# Mutating a nanobody against a tetratricopeptide repeat protein

The target is a tetratricopeptide repeat protein from Bacteroidota.

Target sequence: MKSSIQILALTALQLMFIHSFAQDWQYYDSLSVQNQLNNEWDAAIENAEKALQLVEEKFGVNDTTYANACYVLGLIYRKIGDYKLAKEYYSKTKVIRENLLGKENHSYAEICNGLALLN

Starting nanobody, numbered sequentially along the chain: EVQLVESGGGLVQPGGSLRLSCAASGVTSDIVLMGWFRQAPGKGREFVATHPGPNYGGRTNYADSVKGRFTISRDNAGNSVYLQMNSLRAEDTAVYYCLFVLYGSGGSIGYDYYWGQGTQVTVSS

Here is the predicted structure of the unmutated complex.
Amino acid sequence: MKSSIQILALTALQLMFIHSFAQDWQYYDSLSVQNQLNNEWDAAIENAEKALQLVEEKFGVNDTTYANACYVLGLIYRKIGDYKLAKEYYSKTKVIRENLLGKENHSYAEICNGLALLN
Amino acid sequence: EVQLVESGGGLVQPGGSLRLSCAASGVTSDIVLMGWFRQAPGKGREFVATHPGPNYGGRTNYADSVKGRFTISRDNAGNSVYLQMNSLRAEDTAVYYCLFVLYGSGGSIGYDYYWGQGTQVTVSS
């Protein structure tokens, strides 16, 4: 009797922990990609912003995964023609990639090219 | 180079079933998402179903028009994606395209989108 209650409590706690990490930012990242493919731009932004929030909570802002989430938002805003917001997100991406990866890294070169194309 | 080969289309009567397959070769980076889209004559390309890649969390997702009738799945390795289509209707007639969304290689960011050439599904009495 006692072990059945303890098993249920531990299983529920373990599922909550696993469910939280397994479904957080990647779930919303996948949904944002789906929205973009369907030209559902408001939903794409909403889901990409949620993914960015969860990435920040899990990894912090001084992290390449956070820079990736910023870049995704920059790409979305570029596609819908909001070049001011696209530039803001690309600039955040650039700073983080420079600090963590350096100026000779391919990913840094990629975002520098993206910023140049916006100007 | 990533290449996608679709198969399984054909002519079927209303209420029938078909199973579409899409096999990817040349994949060298993580698959973020796999999916099926369709295009009926004179219309734009429409979302049907998606499945997360093997290393990604999330759920399968379906267009409202196919929920409960279509099932997306993948093989264990994640290089093939399938669409089981049951209870087919005339409005399901379209060219069906598979899609693989890959994470950029070498640690770079962004997504690369790869489309199949399409397979025709025709639902007609």

Every structure and every verdict on binding here comes from a prediction, not a measurement.

## CDR3 and its neighbours on the target helices

What happens when the nanobody takes leucine 99 to histidine and tyrosine 111 to phenylalanine?

The modelled interface deteriorates. In the parent sequence, the best design so far, these CDR3 residues meet the target helices: Leu99 rests on target Leu37, while Tyr111 hydrogen-bonds to target Asp29 and covers target Val33 and Val72. The mutant has no reliable placement. Phenylalanine's missing hydroxyl or histidine's polarity could be responsible.

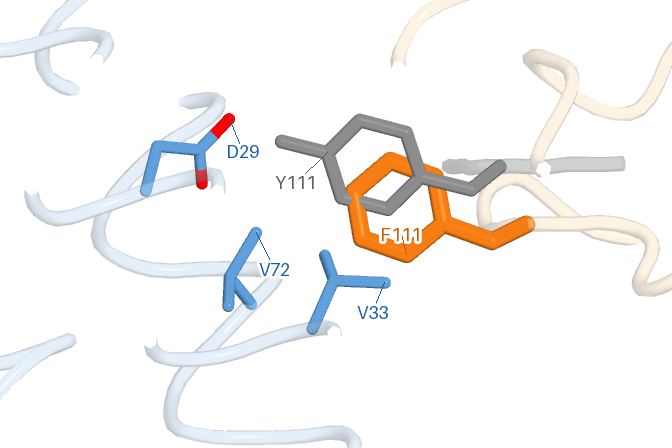
Tyrosine 111 to phenylalanine, with the old side chain gray, the new one orange, and target Asp29, Val33 and Val72 blue. The close-ups each come from a single predicted structure, whose polar contacts are dashed; the text follows the consensus of the predictions, so the two can differ.

How does a mutant with tyrosine 56 to serine, serine 108 to tyrosine, isoleucine 109 to threonine and tyrosine 113 to asparagine fare?

It comes out behind in the prediction, with an uncertain pose. In the parent, Tyr56 of CDR2 lies against target Gln26, Ile109 against target Tyr71, and Tyr113 against target Leu37. Smaller polar replacements may give up that packing.

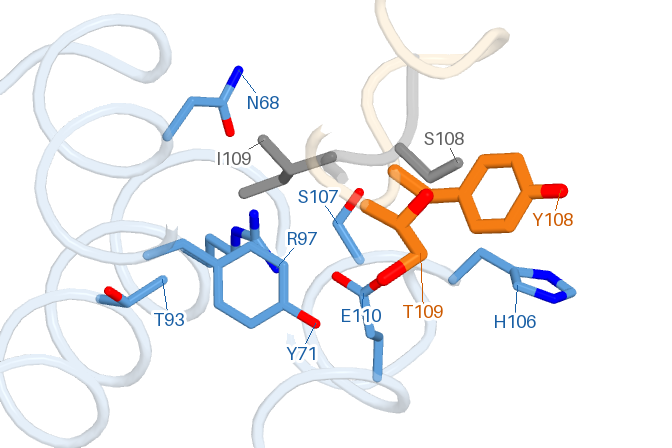
Isoleucine 109 to threonine and serine 108 to tyrosine, with target Tyr71, Ser107 and Glu110.

What about threonine 50 to serine with leucine 99 to tryptophan?

The prediction puts this pair behind the parent. Thr50, in CDR2, both touches and hydrogen-bonds to target Gln34. Serine keeps the hydroxyl but loses a methyl group, and tryptophan may be too bulky for Leu99's place against target Leu37. Without a dependable pose, both explanations are guesses.

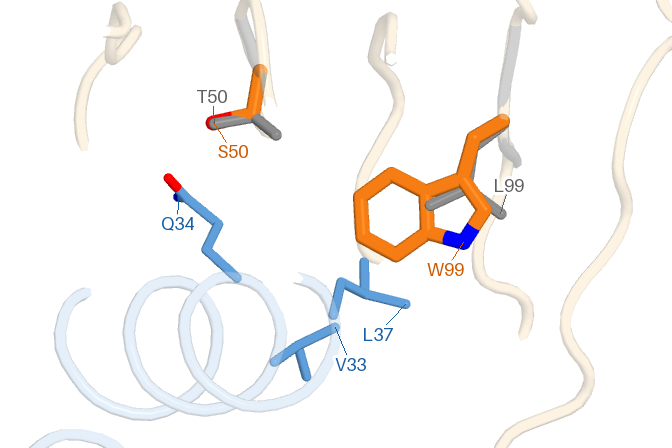
Leucine 99 to tryptophan and threonine 50 to serine, overlaid on the parent pose beside target Val33, Gln34 and Leu37.

What follows from tyrosine 103 to glutamate, serine 108 to methionine and isoleucine 109 to valine?

The modelled interface worsens, and the nanobody cannot be placed with confidence. Parent Tyr103 only grazes target Asn68, as Ser108 does target Ser107 and Glu110, so those contacts explain little. Shortening Ile109 may loosen its fit against target Tyr71.

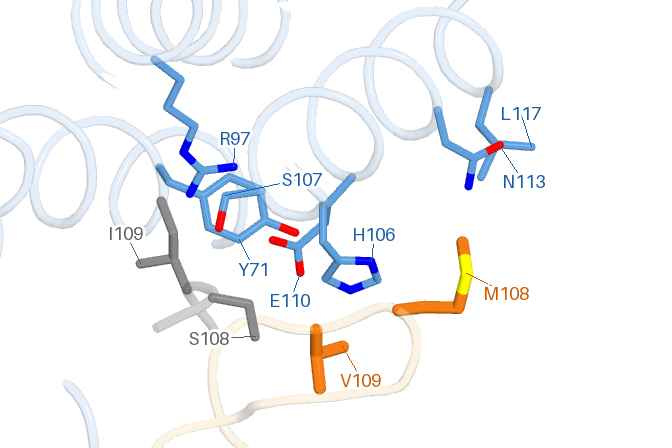
Isoleucine 109 to valine and serine 108 to methionine, overlaid on the parent pose near target Tyr71, Ser107 and Glu110.

Where do glycine 57 to tyrosine, isoleucine 109 to arginine, tyrosine 111 to isoleucine and tyrosine 113 to aspartate leave the design?

They leave it behind in the prediction, without a settled pose. Gly57 had only brushed target Gln26, Tyr27 and Ser30. Isoleucine cannot reproduce Tyr111's hydrogen bond to target Asp29, and aspartate is probably a poor partner for the hydrophobic target Leu37, which Tyr113 had covered.

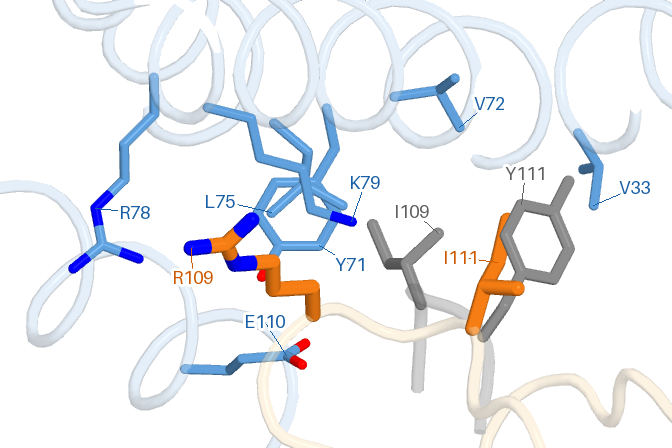
Isoleucine 109 to arginine and tyrosine 111 to isoleucine, overlaid on the parent pose with target Val33, Tyr71 and Val72.

## CDR1 and CDR2 along the target's Gln26 to Gln34 stretch

What is the effect of leucine 33 to arginine, glycine 58 to tyrosine, tyrosine 103 to alanine and serine 108 to glycine?

The modelled interface deteriorates. Of the residues replaced, only Leu33 in CDR1 makes a firm contact, with target Val33. A charge against that nonpolar side chain is a plausible cost, though no trustworthy pose is available to check it.

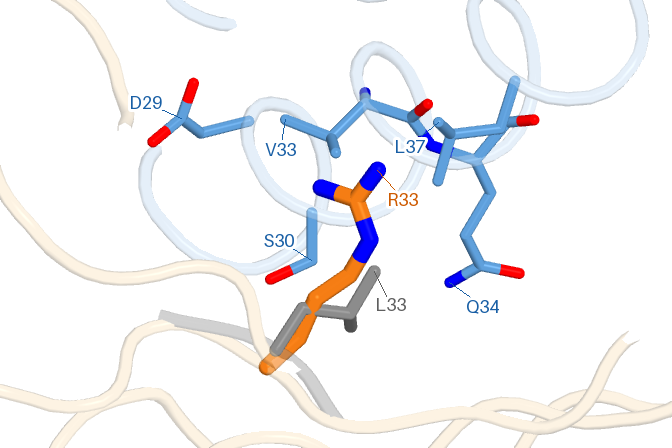
Leucine 33 to arginine, overlaid on the parent pose among target Ser30, Val33, Gln34 and Leu37.

And tyrosine 56 to glutamine, glycine 58 to asparagine, serine 108 to glycine and tyrosine 111 to glutamine?

This mutant trails in the prediction, so the starting nanobody remains the parent sequence. Gly58 and Ser108 had little contact to lose, but the tyrosines had rested on target Gln26, Val33 and Val72. Flexible glutamines may replace those rings poorly, and the pose is left in doubt.

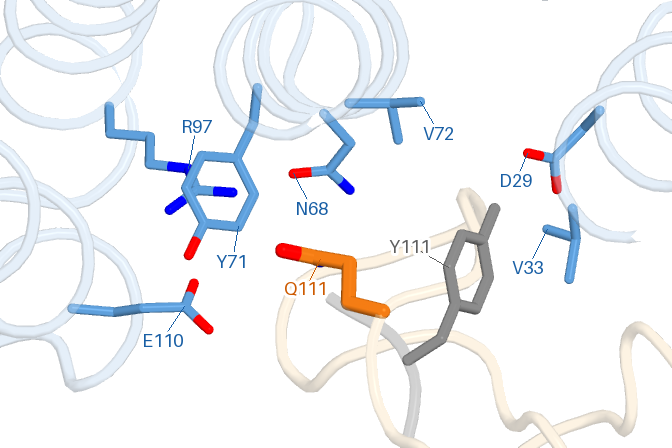
Tyrosine 111 to glutamine, with target Asp29, Val33 and Val72.

How does the design respond to arginine 59 to methionine and isoleucine 109 to histidine?

The modelled interface improves greatly, and this mutant becomes the parent sequence. Met59 lies on target Tyr27, as arginine did. Position 109 trades packing on target Tyr71 for contact with target Glu110, whose carboxylate can accept a hydrogen bond from histidine.

The pose also shifts. Binder Val32 now meets target Asp29 and hydrogen-bonds through the backbone to target Ser30, while Tyr56 moves from target Gln26 to Phe21. The gain cannot be assigned to either mutation alone.

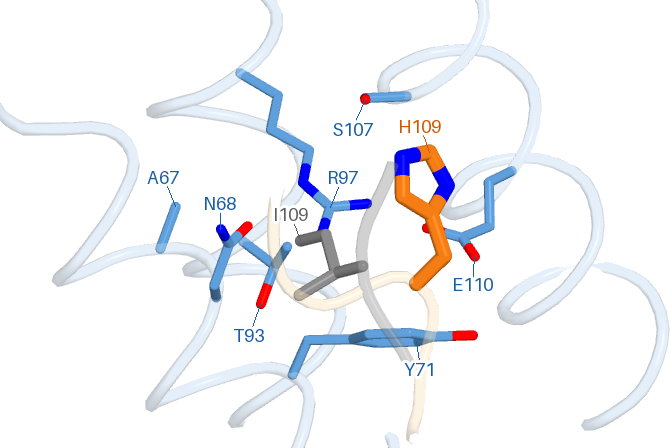
Isoleucine 109 to histidine, with target Asn68, Tyr71, Arg97 and Glu110.

What if tyrosine 56 to threonine is paired with methionine 59 to arginine?

The mutant falls far behind in the prediction. Tyr56 had lain against target Phe21 and Tyr27 and hydrogen-bonded to target Asp24, whereas threonine rests on target Gln26. Arg59 only skims target Tyr27 and Gln34. Target Gln34 also loses its hydrogen bond with binder Thr50 and its packing with binder Asn61, so the cost may extend beyond the mutated sites.

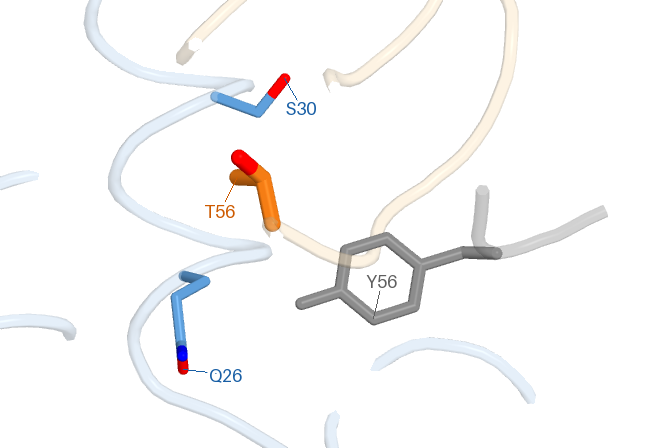
Tyrosine 56 to threonine beside target Gln26 and Ser30, with the parent overlaid on the new pose.

What if tyrosine 56 to threonine comes with histidine 109 to glycine instead?

The prediction is about level, and the parent is kept. Thr56 again settles on target Gln26. Gly109 gives up histidine's hydrogen bond to target Glu110, Met59 leaves target Tyr27, and binder Val32 gains packing on target Ser30. The contacts do not readily explain the tie, but neither Tyr56 nor His109 appears indispensable.

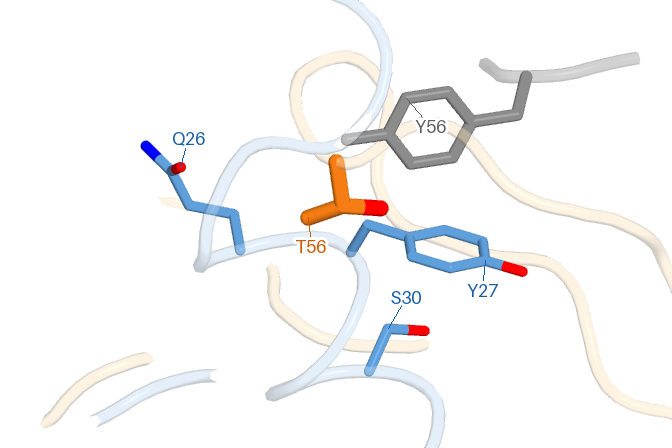
Tyrosine 56 to threonine near target Gln26, Tyr27 and Ser30, with the parent overlaid on the new pose.

## The loops around target Asp29

What comes of aspartate 30 to glutamate, glycine 110 to arginine and tyrosine 111 to threonine?

The modelled interface deteriorates sharply, and no convincing pose emerges. Binder Asp30 had been at the edge of contact with target Gln26, and Gly110 with target Tyr71 and Leu75. Arginine may crowd the latter site, while threonine is probably too short to span target Asp29, Val33 and Val72 as Tyr111 does.

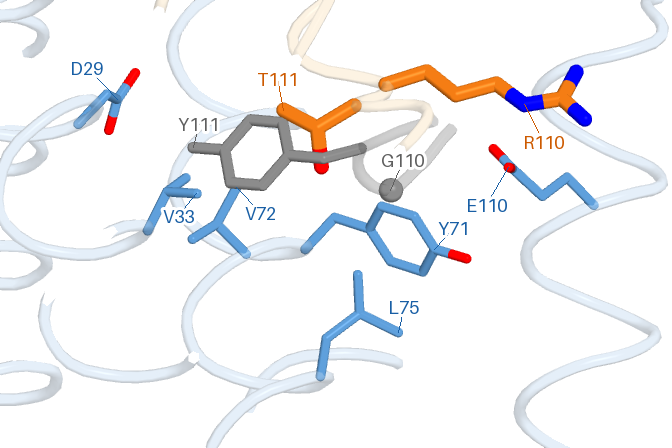
Tyrosine 111 to threonine and glycine 110 to arginine, with target Asp29, Val33, Tyr71, Val72 and Leu75.

How do valine 32 to arginine, tyrosine 56 to tryptophan, glycine 106 to tyrosine and tyrosine 111 to asparagine compare with the parent?

They come out far behind in the prediction, in a different pose. Arg32 forms a salt bridge with target Asp29, Trp56 lies on target Trp25 and Asn68, and Tyr106 hardly reaches target Glu110. Asn111 holds no lasting contact, and Val32's backbone hydrogen bond to target Ser30 is gone. A new salt bridge apparently need not repay the loss of an established fit.

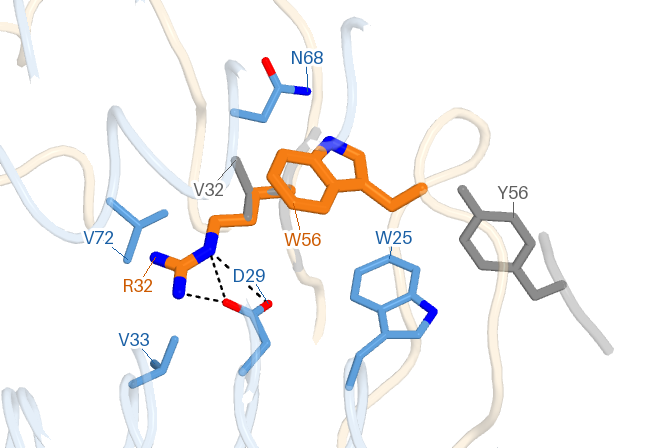
Tyrosine 56 to tryptophan and valine 32 to arginine near target Trp25, Asp29 and Asn68, with the parent overlaid on the new pose.

What do valine 32 to isoleucine and tyrosine 56 to serine do?

They set the modelled interface back. Ile32 fits against target Asp29, Ser30 and Val33, while Ser56 touches target Gln26 and makes a backbone-to-backbone hydrogen bond with target Tyr27. However, both the Tyr56 ring and Met59 stop covering Tyr27. Similar losses are tolerated in the mutant with Thr56 and Gly109, so they are at best a partial explanation.

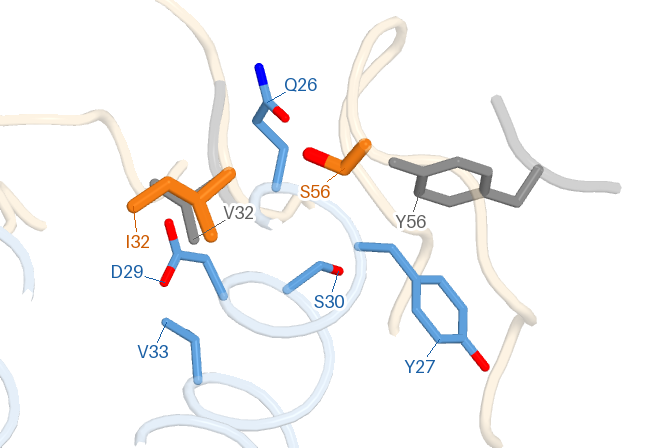
Tyrosine 56 to serine and valine 32 to isoleucine near target Gln26, Tyr27 and Ser30, with the parent overlaid on the new pose.

## CDR3 near target Glu110

What happens with serine 108 to arginine, histidine 109 to glycine and glycine 110 to alanine?

The mutant comes out ahead in the prediction and is the new parent sequence. Ser108's backbone hydrogen bonds to target Asn68 and Arg97 disappear, and Arg108 only brushes target Glu110. Gly109 now bonds to that glutamate through the backbone, in place of histidine, and Ala110 meets target Val72. Glycine's flexibility and arginine's complementary charge may help, but their effects are not separated.

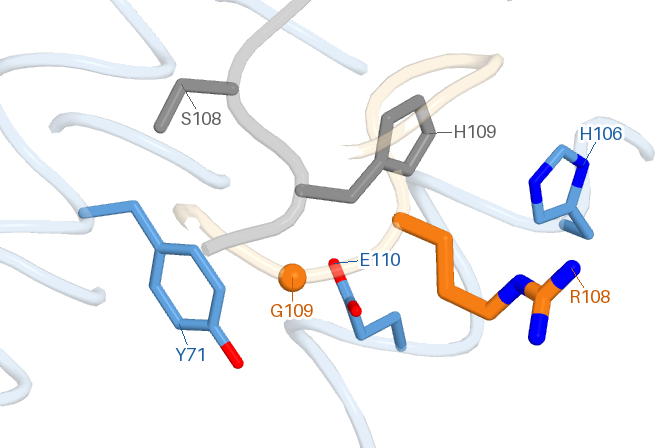
Serine 108 to arginine and histidine 109 to glycine near target Tyr71, His106 and Glu110, with the parent overlaid on the new pose.

## The loops around target Ser30

Where does leucine 33 to valine with tyrosine 103 to arginine land?

The modelled interface is essentially unchanged, so the parent stays. Binder Val33 keeps leucine's contacts with target Val33 and Gln34 and adds target Ser30. Arg103 stays against target Trp25 and replaces tyrosine's hydrogen bond to target Asp29 with a salt bridge. Binder Val32 shifts from target Asp29 and Val33 to Ser30, and Tyr56 from target Phe21 to Gln26. Gains and losses may cancel.

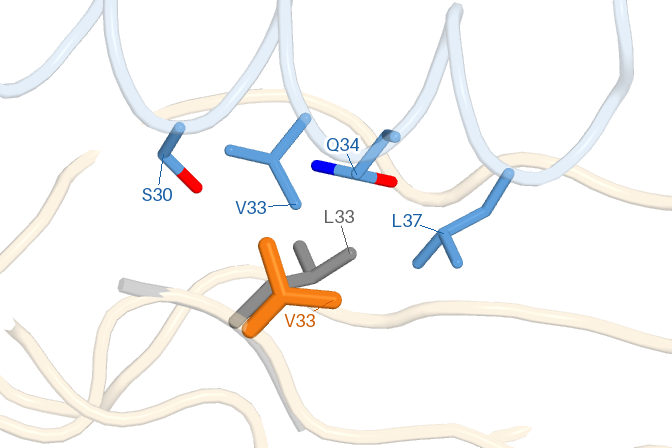
Leucine 33 to valine, with target Ser30, Val33, Gln34 and Leu37.

What results from leucine 33 to valine, tyrosine 56 to threonine, methionine 59 to arginine and alanine 110 to glycine?

The modelled interface improves, and all four mutations are kept. Binder Val32, Val33 and Thr56 all gain packing on target Ser30, with Thr56 also meeting target Gln26 in place of Phe21, Asp24 and Tyr27. Position 59 exchanges target Tyr27 for a backbone hydrogen bond to target Gln34, while Gly110 largely releases target Val72. The same Thr56 and Arg59 pair does much worse in an earlier parent, which suggests that its value depends on the surrounding loops.

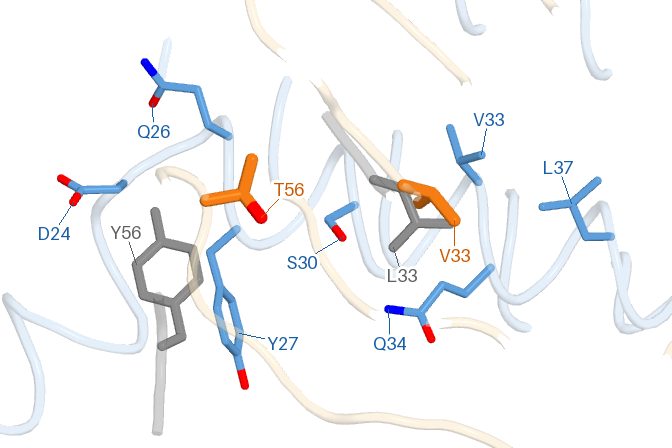
Leucine 33 to valine and tyrosine 56 to threonine, with target Gln26, Ser30, Val33 and Gln34.

## The whole interface

This last mutant is the best design overall, far ahead of the start and with a confidently predicted interface. It differs from the start by leucine 33 to valine, tyrosine 56 to threonine, serine 108 to arginine and isoleucine 109 to glycine.

Final sequence: EVQLVESGGGLVQPGGSLRLSCAASGVTSDIVVMGWFRQAPGKGREFVATHPGPNTGGRTNYADSVKGRFTISRDNAGNSVYLQMNSLRAEDTAVYYCLFVLYGSGGRGGYDYYWGQGTQVTVSS

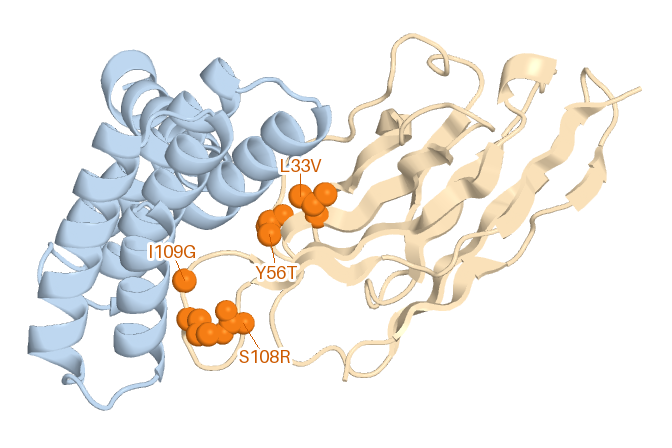
The final complex, with the target pale blue, the nanobody pale orange and the side chains that differ from the start as orange spheres.

What does this target want from a binder?

The predictions favor nonpolar cover for target Val33 and Leu37. Binder Val32, Val33 and Val101 gather on the first, and Leu99 and framework Phe37 on the second, with framework Phe47 against target Asn38. Around them sit hydrogen-bonding groups: Tyr103 and Tyr111 for target Asp29, Thr50 and a backbone bond at Arg59 for target Gln34, and a backbone bond at Val32 for target Ser30. Tyrosine seems especially suited to position 111, where it also covers target Val33 and Val72.

At the edges, the favored combination places compact Val33 and Thr56 against target Ser30, and Arg108, followed by a flexible glycine, against target Glu110. These come out ahead in groups, and none is shown to help alone.

The predictions argue against replacing Tyr111, Leu99 or Tyr113, and against putting charge beside target Val33 or Leu37 at binder positions 33 and 113. Every such mutant falls behind, although each carries other mutations too.